Interviewer: The target is an acetyltransferase from Pseudomonas, and the binder is a nanobody. Each chain is numbered sequentially from its first residue.

Target sequence: MSNPMPLLDLRLATTTDQPFLDQLYRSTREDLLLLGDTPAIEGLITLQQQVQDKGYRSQFPDARHLLLWQNGQPVARLVIDETLDRLHIVDLTVLATERSQGYGTILLRWAQAQASAAGIALELNVRRFNQGAQRLYLKLGFQRIGGDEVSDHMRWQG
Starting nanobody sequence: EVQLVESGGGLVQAGESLRLSCAASGSFDDGWKVGWYRQPPGKQREGVAAIRTEKRRRYAESVKGRFAISKANAKNTVYLQMNSLRPEDTAVYYCKVQEGAPYYWGQGTQVTVSS

Computed backbone of the complex, before any changes:
Amino acid sequence: MSNPMPLLDLRLATTTDQPFLDQLYRSTREDLLLLGDTPAIEGLITLQQQVQDKGYRSQFPDARHLLLWQNGQPVARLVIDETLDRLHIVDLTVLATERSQGYGTILLRWAQAQASAAGIALELNVRRFNQGAQRLYLKLGFQRIGGDEVSDHMRWQG
Amino acid sequence: EVQLVESGGGLVQAGESLRLSCAASGSFDDGWKVGWYRQPPGKQREGVAAIRTEKRRRYAESVKGRFAISKANAKNTVYLQMNSLRPEDTAVYYCKVQEGAPYYWGQGTQVTVSS
Repeated sequence: MSNPMPLLDLRLATTTDQPFLDQLYRSTREDLLLLGDTPAIEGLITLQQQVQDKGYRSQFPDARHLLLWQNGQPVARLVIDETLDRLHIVDLTVLATERSQGYGTILLRWAQAQASAAGIALELNVRRFNQGAQRLYLKLGFQRIGGDEVSDHMRWQG
Repeated sequence: EVQLVESGGGLVQAGESLRLSCAASGSFDDGWKVGWYRQPPGKQREGVAAIRTEKRRRYAESVKGRFAISKANAKNTVYLQMNSLRPEDTAVYYCKVQEGAPYYWGQGTQVTVSS
């Protein structure tokens, strides 16, 4: 007997979620944390998080910043932008301590359902070195349609 | 949860106009994105127009200059004014509202444009 599928709890991020967003970004910066867990490194992480957030809001002013909640706590963020002809995953990040529990797949399948219902493609960019994410996207039916030296542009059509 | 009711569809001749309405059970504010989509016979659903604010409107290339989307927040209603209708505009038209994470879809209203 399979377990019943849990209710998907996605909510718009609000200012009260900032501590989680800080934790989430920090959990993606293991490269910087290897240099030391010092106030200077924390300051750099904070600065780079602010640059990323400003970039998203500038390039995608209509994008929704959605948090996936599990057991009363946020575990992941999906930044998603929809135009009339495509749905774009700007960012999909799972808290490091919550990775490998299928949350990325849950969010991707949710996004695929949204794109399919609207009759539009789902697109994203992924760093070439991120082999795990690349394999997941290929398994879920995304195809490479372009890119540059450091990233692939991928598309799924429902 | 938001419930949506489309109205205003019907049979018209090419060159005529129709105004579609989408009434919602919740309050619209400037944070809600509302759109019109259509499904022509035998084709996939496609985007037609979207609005977040009166200054933030988008249209499919095939309808620019002919269709106009607007919101009446006090009436919880979104309109699609469709002018200079063509036979290729024949479709079931769906209202879509984005409130937070989920999207809500109406049941659709048929627009048929005869030559």

Every structure and binding effect discussed here is computed, and none has been measured. The first design carries K33R, in CDR1. What happens?

Designer: The modelled interaction gets much stronger, so Arg33 joins the template. Lys33 hydrogen-bonds to the backbone of the target's Glu82. Arg33 instead hydrogen-bonds to the backbone of the target's Asp62 and lies against its Arg64, despite the like charges. Probably the larger arginine keeps the positive charge this acidic edge favors while touching more of the surface.

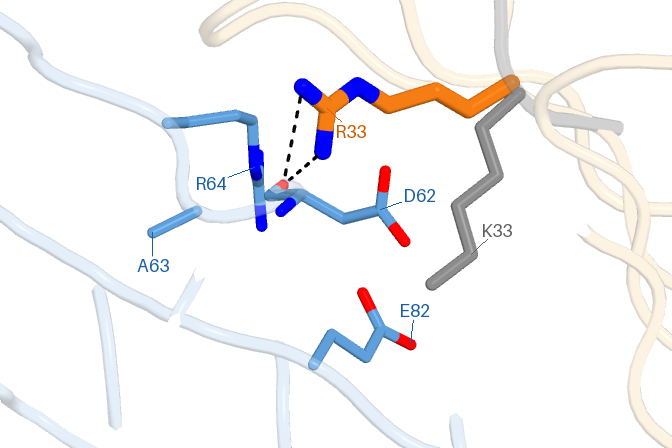
Close-up of K33R, with the old side chain in gray, the new one in orange and the target's Asp62, Ala63, Arg64 and Glu82 in blue. Here and below, any dashes link polar atoms that lie close in one sampled model; the text follows the consensus of the predictions, so the two can differ.

Interviewer: Next come two replacements together, R56Y in CDR2 and K96N in CDR3.

Designer: This pair is predicted to be strongly deleterious, and the template stays as it is. Arg56 forms a salt bridge with the target's Asp62, and Lys96 forms one with its Glu82. Neither new side chain settles into a clear position. Losing two positive charges opposite two acids probably hurts, though the pair can't show which loss matters more.

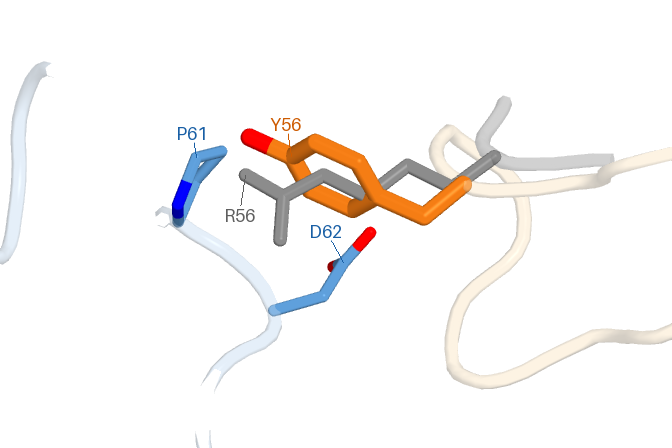
Close-up of R56Y, with the target's Pro61 and Asp62 drawn.

Interviewer: And A50V with Y59D, both in CDR2?

Designer: A large predicted loss, so neither is kept. Ala50 and Tyr59 each make only light contact with the target's Leu84, and the model places neither replacement with confidence. A charged aspartate is a poor match for a greasy leucine, which may contribute, but the two effects can't be separated.

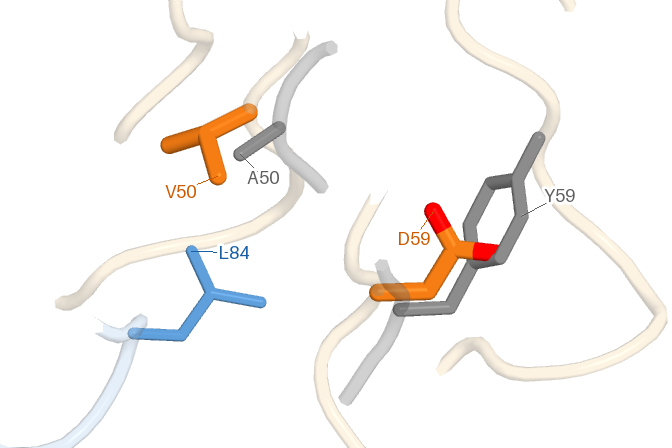
Close-up of A50V and Y59D, with the target's Leu84 drawn.

Interviewer: Then R58W in CDR2, joined by G100Q in CDR3.

Designer: Together they are predicted to destabilize the complex badly, and the template is unchanged. Arg58 has a salt bridge with the target's Asp62, which tryptophan can't make. Gly100 uses its backbone to hydrogen-bond to the target's Arg64. Both new side chains are left without a reliable placement, so the blame can't be divided.

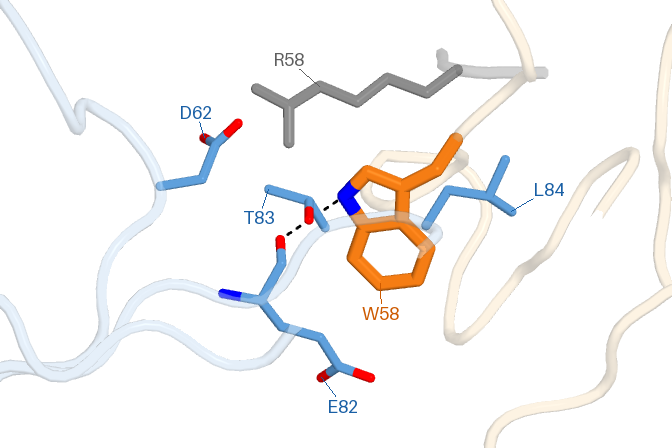
Close-up of R58W, with the target's Asp62, Glu82, Thr83 and Leu84 drawn.

Interviewer: Position 33 returns with R33G. What does the prediction say?

Designer: The modelled interaction gets weaker, and Arg33 stays. Glycine has no side chain to replace arginine's contacts with the target's Asp62 and Arg64. Tyr103 picks up contacts with Arg64, but these don't make up for the loss. A charged side chain that reaches the target seems to be worth having here.

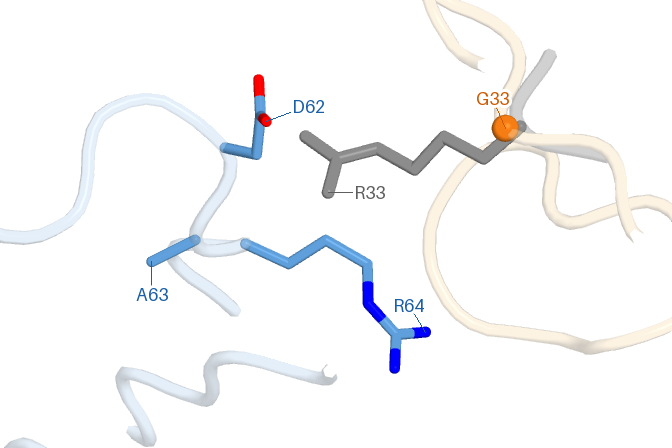
Close-up of R33G, with the target's Asp62, Ala63 and Arg64 drawn.

Interviewer: Now Y59G, on its own.

Designer: It is predicted to be deleterious, so Tyr59 remains. Both residues touch the target's Leu84 only lightly. Elsewhere, the hydrogen bond from Ala101's backbone to the target's Gln114 disappears. The direct contacts don't explain the loss, although removing the whole side chain may leave this part of CDR2 less well supported.

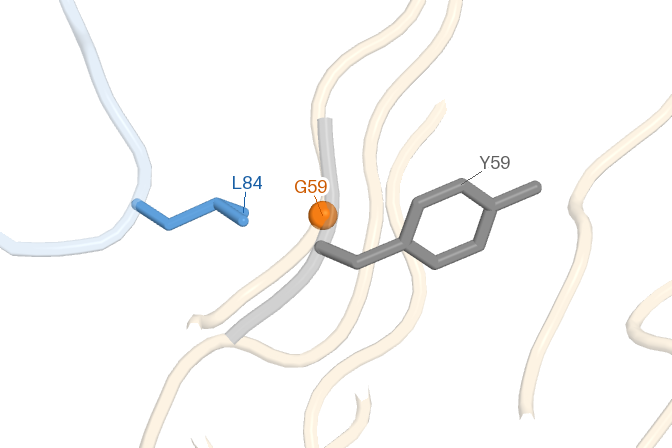
Close-up of Y59G, with the target's Leu84 drawn.

Interviewer: What about Y103M, in CDR3?

Designer: Predicted to be neutral, so it isn't carried forward. Tyrosine and methionine both rest against the target's Gln114 and Ala117. Ala101's backbone loses its hydrogen bond to Gln114, while Arg58 gains contact with the target's Leu84. Methionine is also large and mostly nonpolar, which probably lets it fill the same space without the aromatic ring.

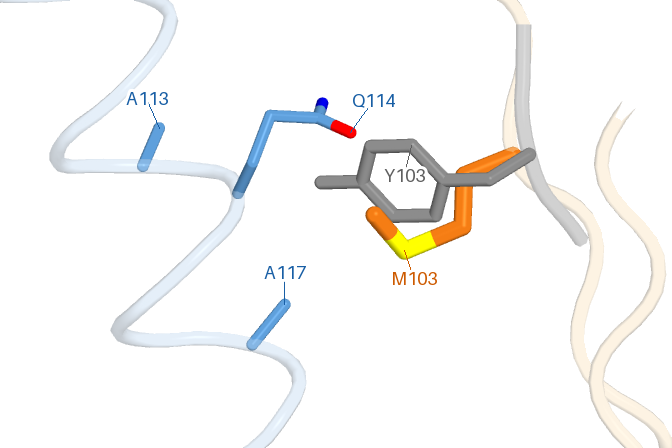
Close-up of Y103M, with the target's Ala113, Gln114 and Ala117 drawn.

Interviewer: G100D tests the CDR3 glycine alone.

Designer: The complex is predicted to be far less stable, and Gly100 stays. Its backbone hydrogen-bonds to the target's Arg64. Aspartate might be expected to attract that arginine, yet the model finds no dependable position for it. Perhaps there is simply no room for a side chain.

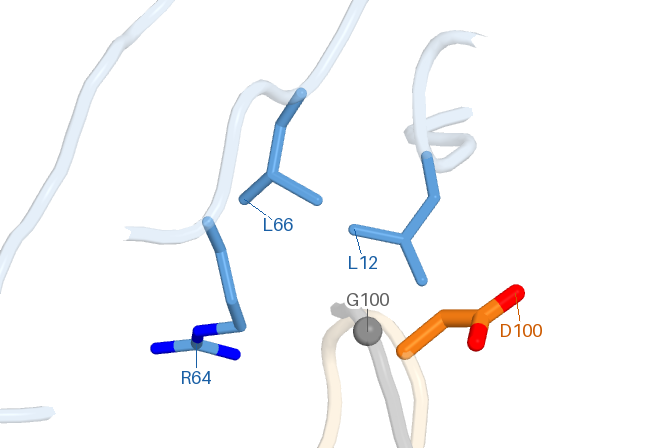
Close-up of G100D, with the target's Leu12, Arg64 and Leu66 drawn.

Interviewer: Next, R58E reverses a charge in CDR2.

Designer: That brings a predicted gain, and Glu58 enters the template. The salt bridge from Arg58 to the target's Asp62 is gone, and Glu58 lies against the target's Leu84 instead. The whole pose shifts: Arg33 now forms a salt bridge with the target's Glu82, and Tyr37, in the framework, rests on its Ala118. Removing one of several positive charges crowded around Asp62 may free the others to spread out.

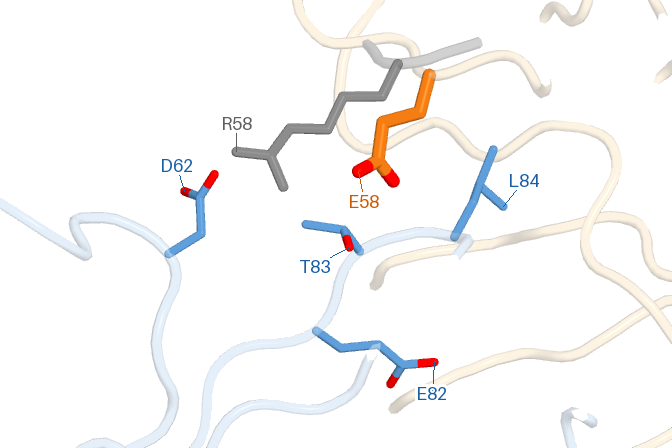
Close-up of R58E, with the target's Asp62, Glu82, Thr83 and Leu84 drawn.

Interviewer: Two prolines follow in CDR2, A50P and E58P.

Designer: They bring a large predicted loss, and both are dropped. Pro50 still meets the target's Leu84 and adds Thr83, but Pro58 has no lasting contact. Arg33 also loses its salt bridge with Glu82. Proline's rigidity may disturb the loop, though the pair doesn't show which one does the damage.

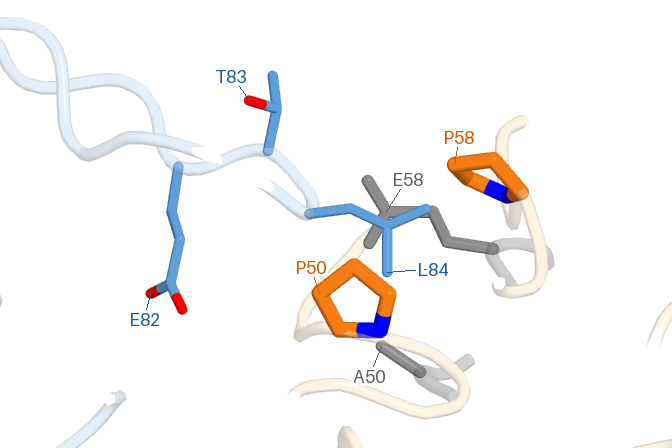
Close-up of A50P and E58P, with the target's Glu82, Thr83 and Leu84 drawn.

Interviewer: Does Y59T, also in CDR2, change anything?

Designer: Hardly: the modelled interaction is about as strong as before, and the template keeps Tyr59. Threonine grazes the target's Leu84 much as tyrosine does. A smaller side chain appears to be enough at this edge.

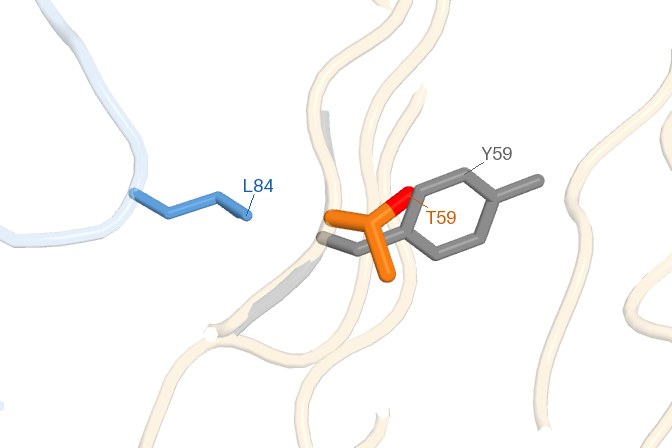
Close-up of Y59T, with the target's Leu84 drawn.

Interviewer: E58Q keeps nearly the same shape but removes the charge.

Designer: The modelled interaction gets weaker, so Glu58 stays. Both side chains rest against the target's Leu84, and the listed contacts don't explain the difference. Since size barely changes, the negative charge itself probably helps, perhaps by balancing the binder's nearby arginines.

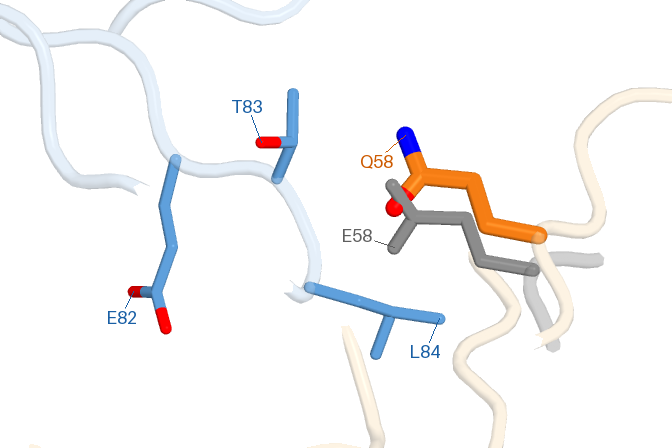
Close-up of E58Q, with the target's Glu82, Thr83 and Leu84 drawn.

Interviewer: In CDR3, Y103R puts a positive charge near the helix.

Designer: It is predicted to be strongly deleterious, and Tyr103 is retained. Tyr103 hydrogen-bonds to the target's Arg64 and Glu82 and rests against its Trp110 and Gln114. Arg103 gains a salt bridge with Glu82 and hydrogen bonds to Gln114, but loses the contact with Trp110. Its charge also sits in a region that includes the target's Arg64, which may outweigh those new bonds.

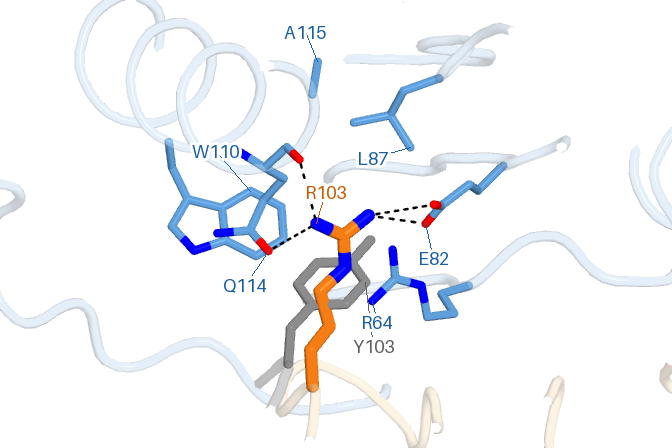
Close-up of Y103R, with the target's Arg64, Glu82, Leu87, Trp110, Gln114 and Ala115 drawn.

Interviewer: Positions 56 and 96 change together again, as R56I and K96H.

Designer: Again a large predicted loss, and neither is adopted. Ile56 only grazes the target's Asp62, and His96 only grazes its Glu82, where salt bridges stood before. Like the earlier pair, this one suggests that the two acids favor firmly positive partners, but it can't rank the two positions.

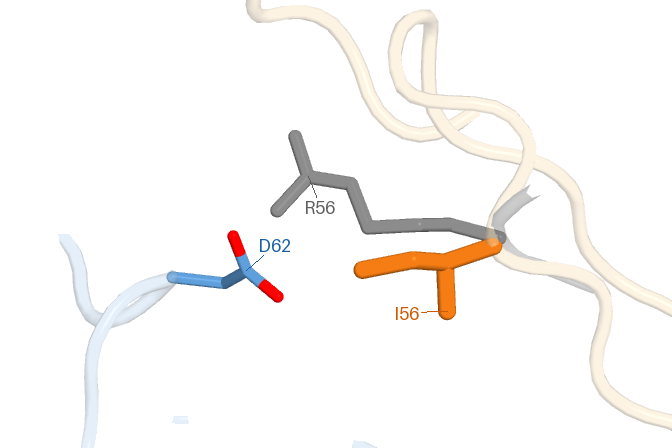
Close-up of R56I, with the target's Asp62 drawn.

Interviewer: E58M in CDR2 now comes with Y103L in CDR3.

Designer: The pair is predicted to destabilize the complex, so the template holds. Met58 still covers the target's Leu84, but Leu103 makes only slight contact with Gln114. The salt bridges from Arg33 to Glu82 and from Arg52 to Asp62 are lost too. Greasy contact at position 58 doesn't seem to replace the charge, although Leu103 may share the blame.

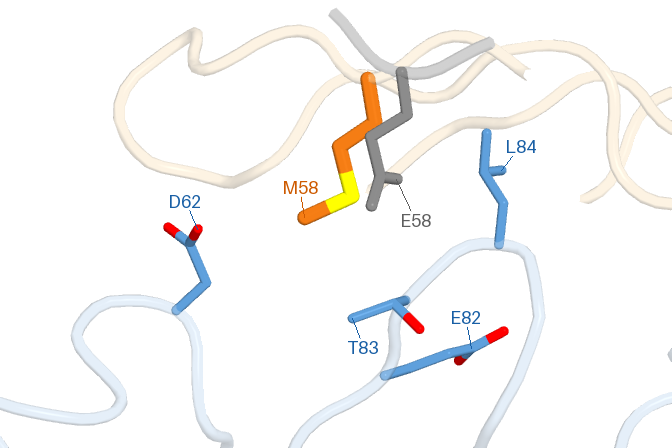
Close-up of E58M, with the target's Asp62, Glu82, Thr83 and Leu84 drawn.

Interviewer: R33V and Y103M are next, in CDR1 and CDR3.

Designer: A predicted loss, and both are set aside. Val33 has no stable contact where Arg33 had a salt bridge with the target's Glu82. Met103 keeps to Gln114 but gives up tyrosine's hydrogen bonds. Losing the charge at position 33 is a likely cause, but this design doesn't isolate it.

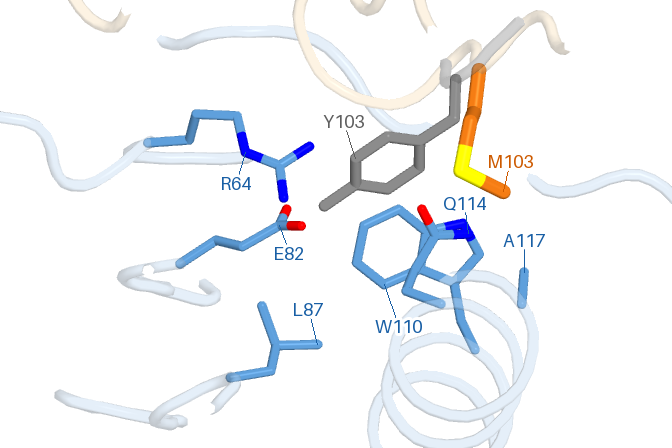
Close-up of Y103M, with the target's Arg64, Glu82, Leu87, Trp110, Gln114 and Ala117 drawn.

Interviewer: Then W32V in CDR1 with Q98T in CDR3.

Designer: This pair is predicted to be beneficial, and both replacements join the template. Neither Trp32 nor Val32 has a steady contact with the target. Gln98 and Thr98 both lie against the target's Arg64, and threonine adds a hydrogen bond to Glu82. That bond may help, but the pair leaves the credit undivided.

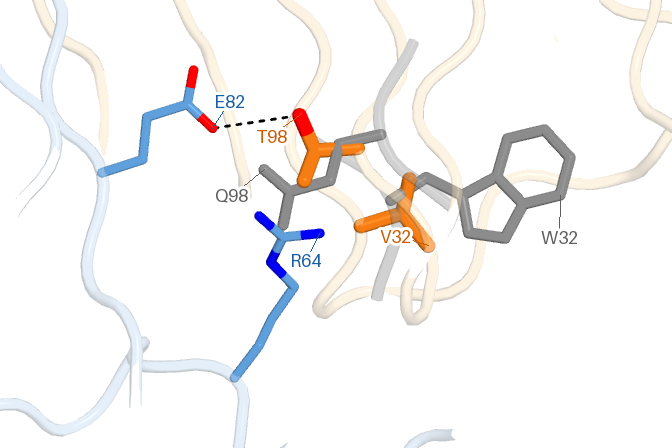
Close-up of Q98T and W32V, with the target's Arg64 and Glu82 drawn.

Interviewer: And P102G with Y103V, side by side in CDR3?

Designer: Another predicted gain, so both are carried forward. Position 102 has no steady target contact before or after. Val103 touches the target's Arg64 and Gln114 only lightly, and Ala101 loses contacts with Arg64 and Leu66. Fewer contacts don't explain a gain; a more flexible loop is one possibility.

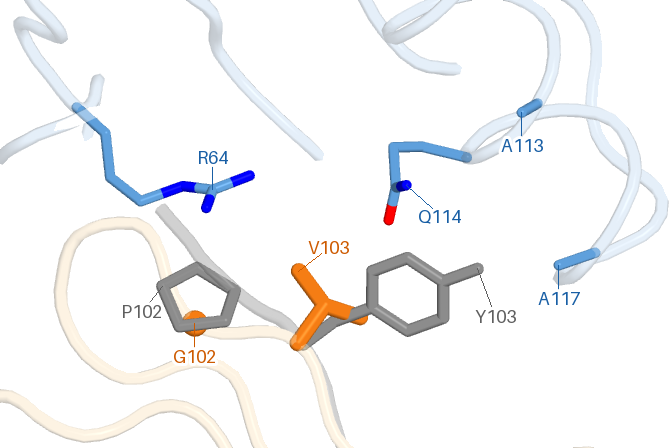
Close-up of Y103V and P102G, with the target's Arg64, Ala113, Gln114 and Ala117 drawn.

Interviewer: Which design is the overall best?

Designer: This one, with W32V, K33R, R58E, Q98T, P102G and Y103V. Its modelled interaction is much stronger than the starting design's.

Best design sequence: EVQLVESGGGLVQAGESLRLSCAASGSFDDGVRVGWYRQPPGKQREGVAAIRTEKRREYAESVKGRFAISKANAKNTVYLQMNSLRPEDTAVYYCKVTEGAGVYWGQGTQVTVSS

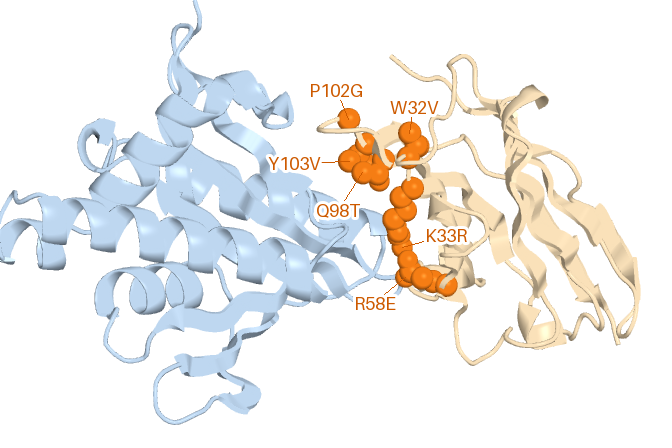
The whole complex, with the target in pale blue, the binder in pale orange and the side chains that differ from the start as orange spheres.

Interviewer: What does this target want from a binder?

Designer: The predictions favor positive charge facing the target's acids, Asp62 and Glu82. Arginine is the best residue tried at position 33, and glycine alone weakens the interaction. Arg56 and Lys96 look worth keeping, though they were only ever replaced together. Arg52 also pairs with Asp62 but was never varied.

Positive charge isn't welcome everywhere. Position 58, beside Leu84, favors glutamate over both arginine and glutamine. Position 103, near Gln114, tolerates methionine and accepts valine alongside Gly102, but arginine there is costly.

Gly100 should stay: aspartate alone is strongly unfavorable, and glutamine fares badly in a pair. At position 59, threonine matches tyrosine while glycine is worse. Ala50 is best left alone, although valine and proline were tried there only alongside other changes. Thr98 is promising, but its benefit isn't separated from that of Val32. The framework residues Tyr37, Arg45 and Trp105 meet the helix around Ala117 and Ala118; they were never tested, so keeping them is the cautious choice.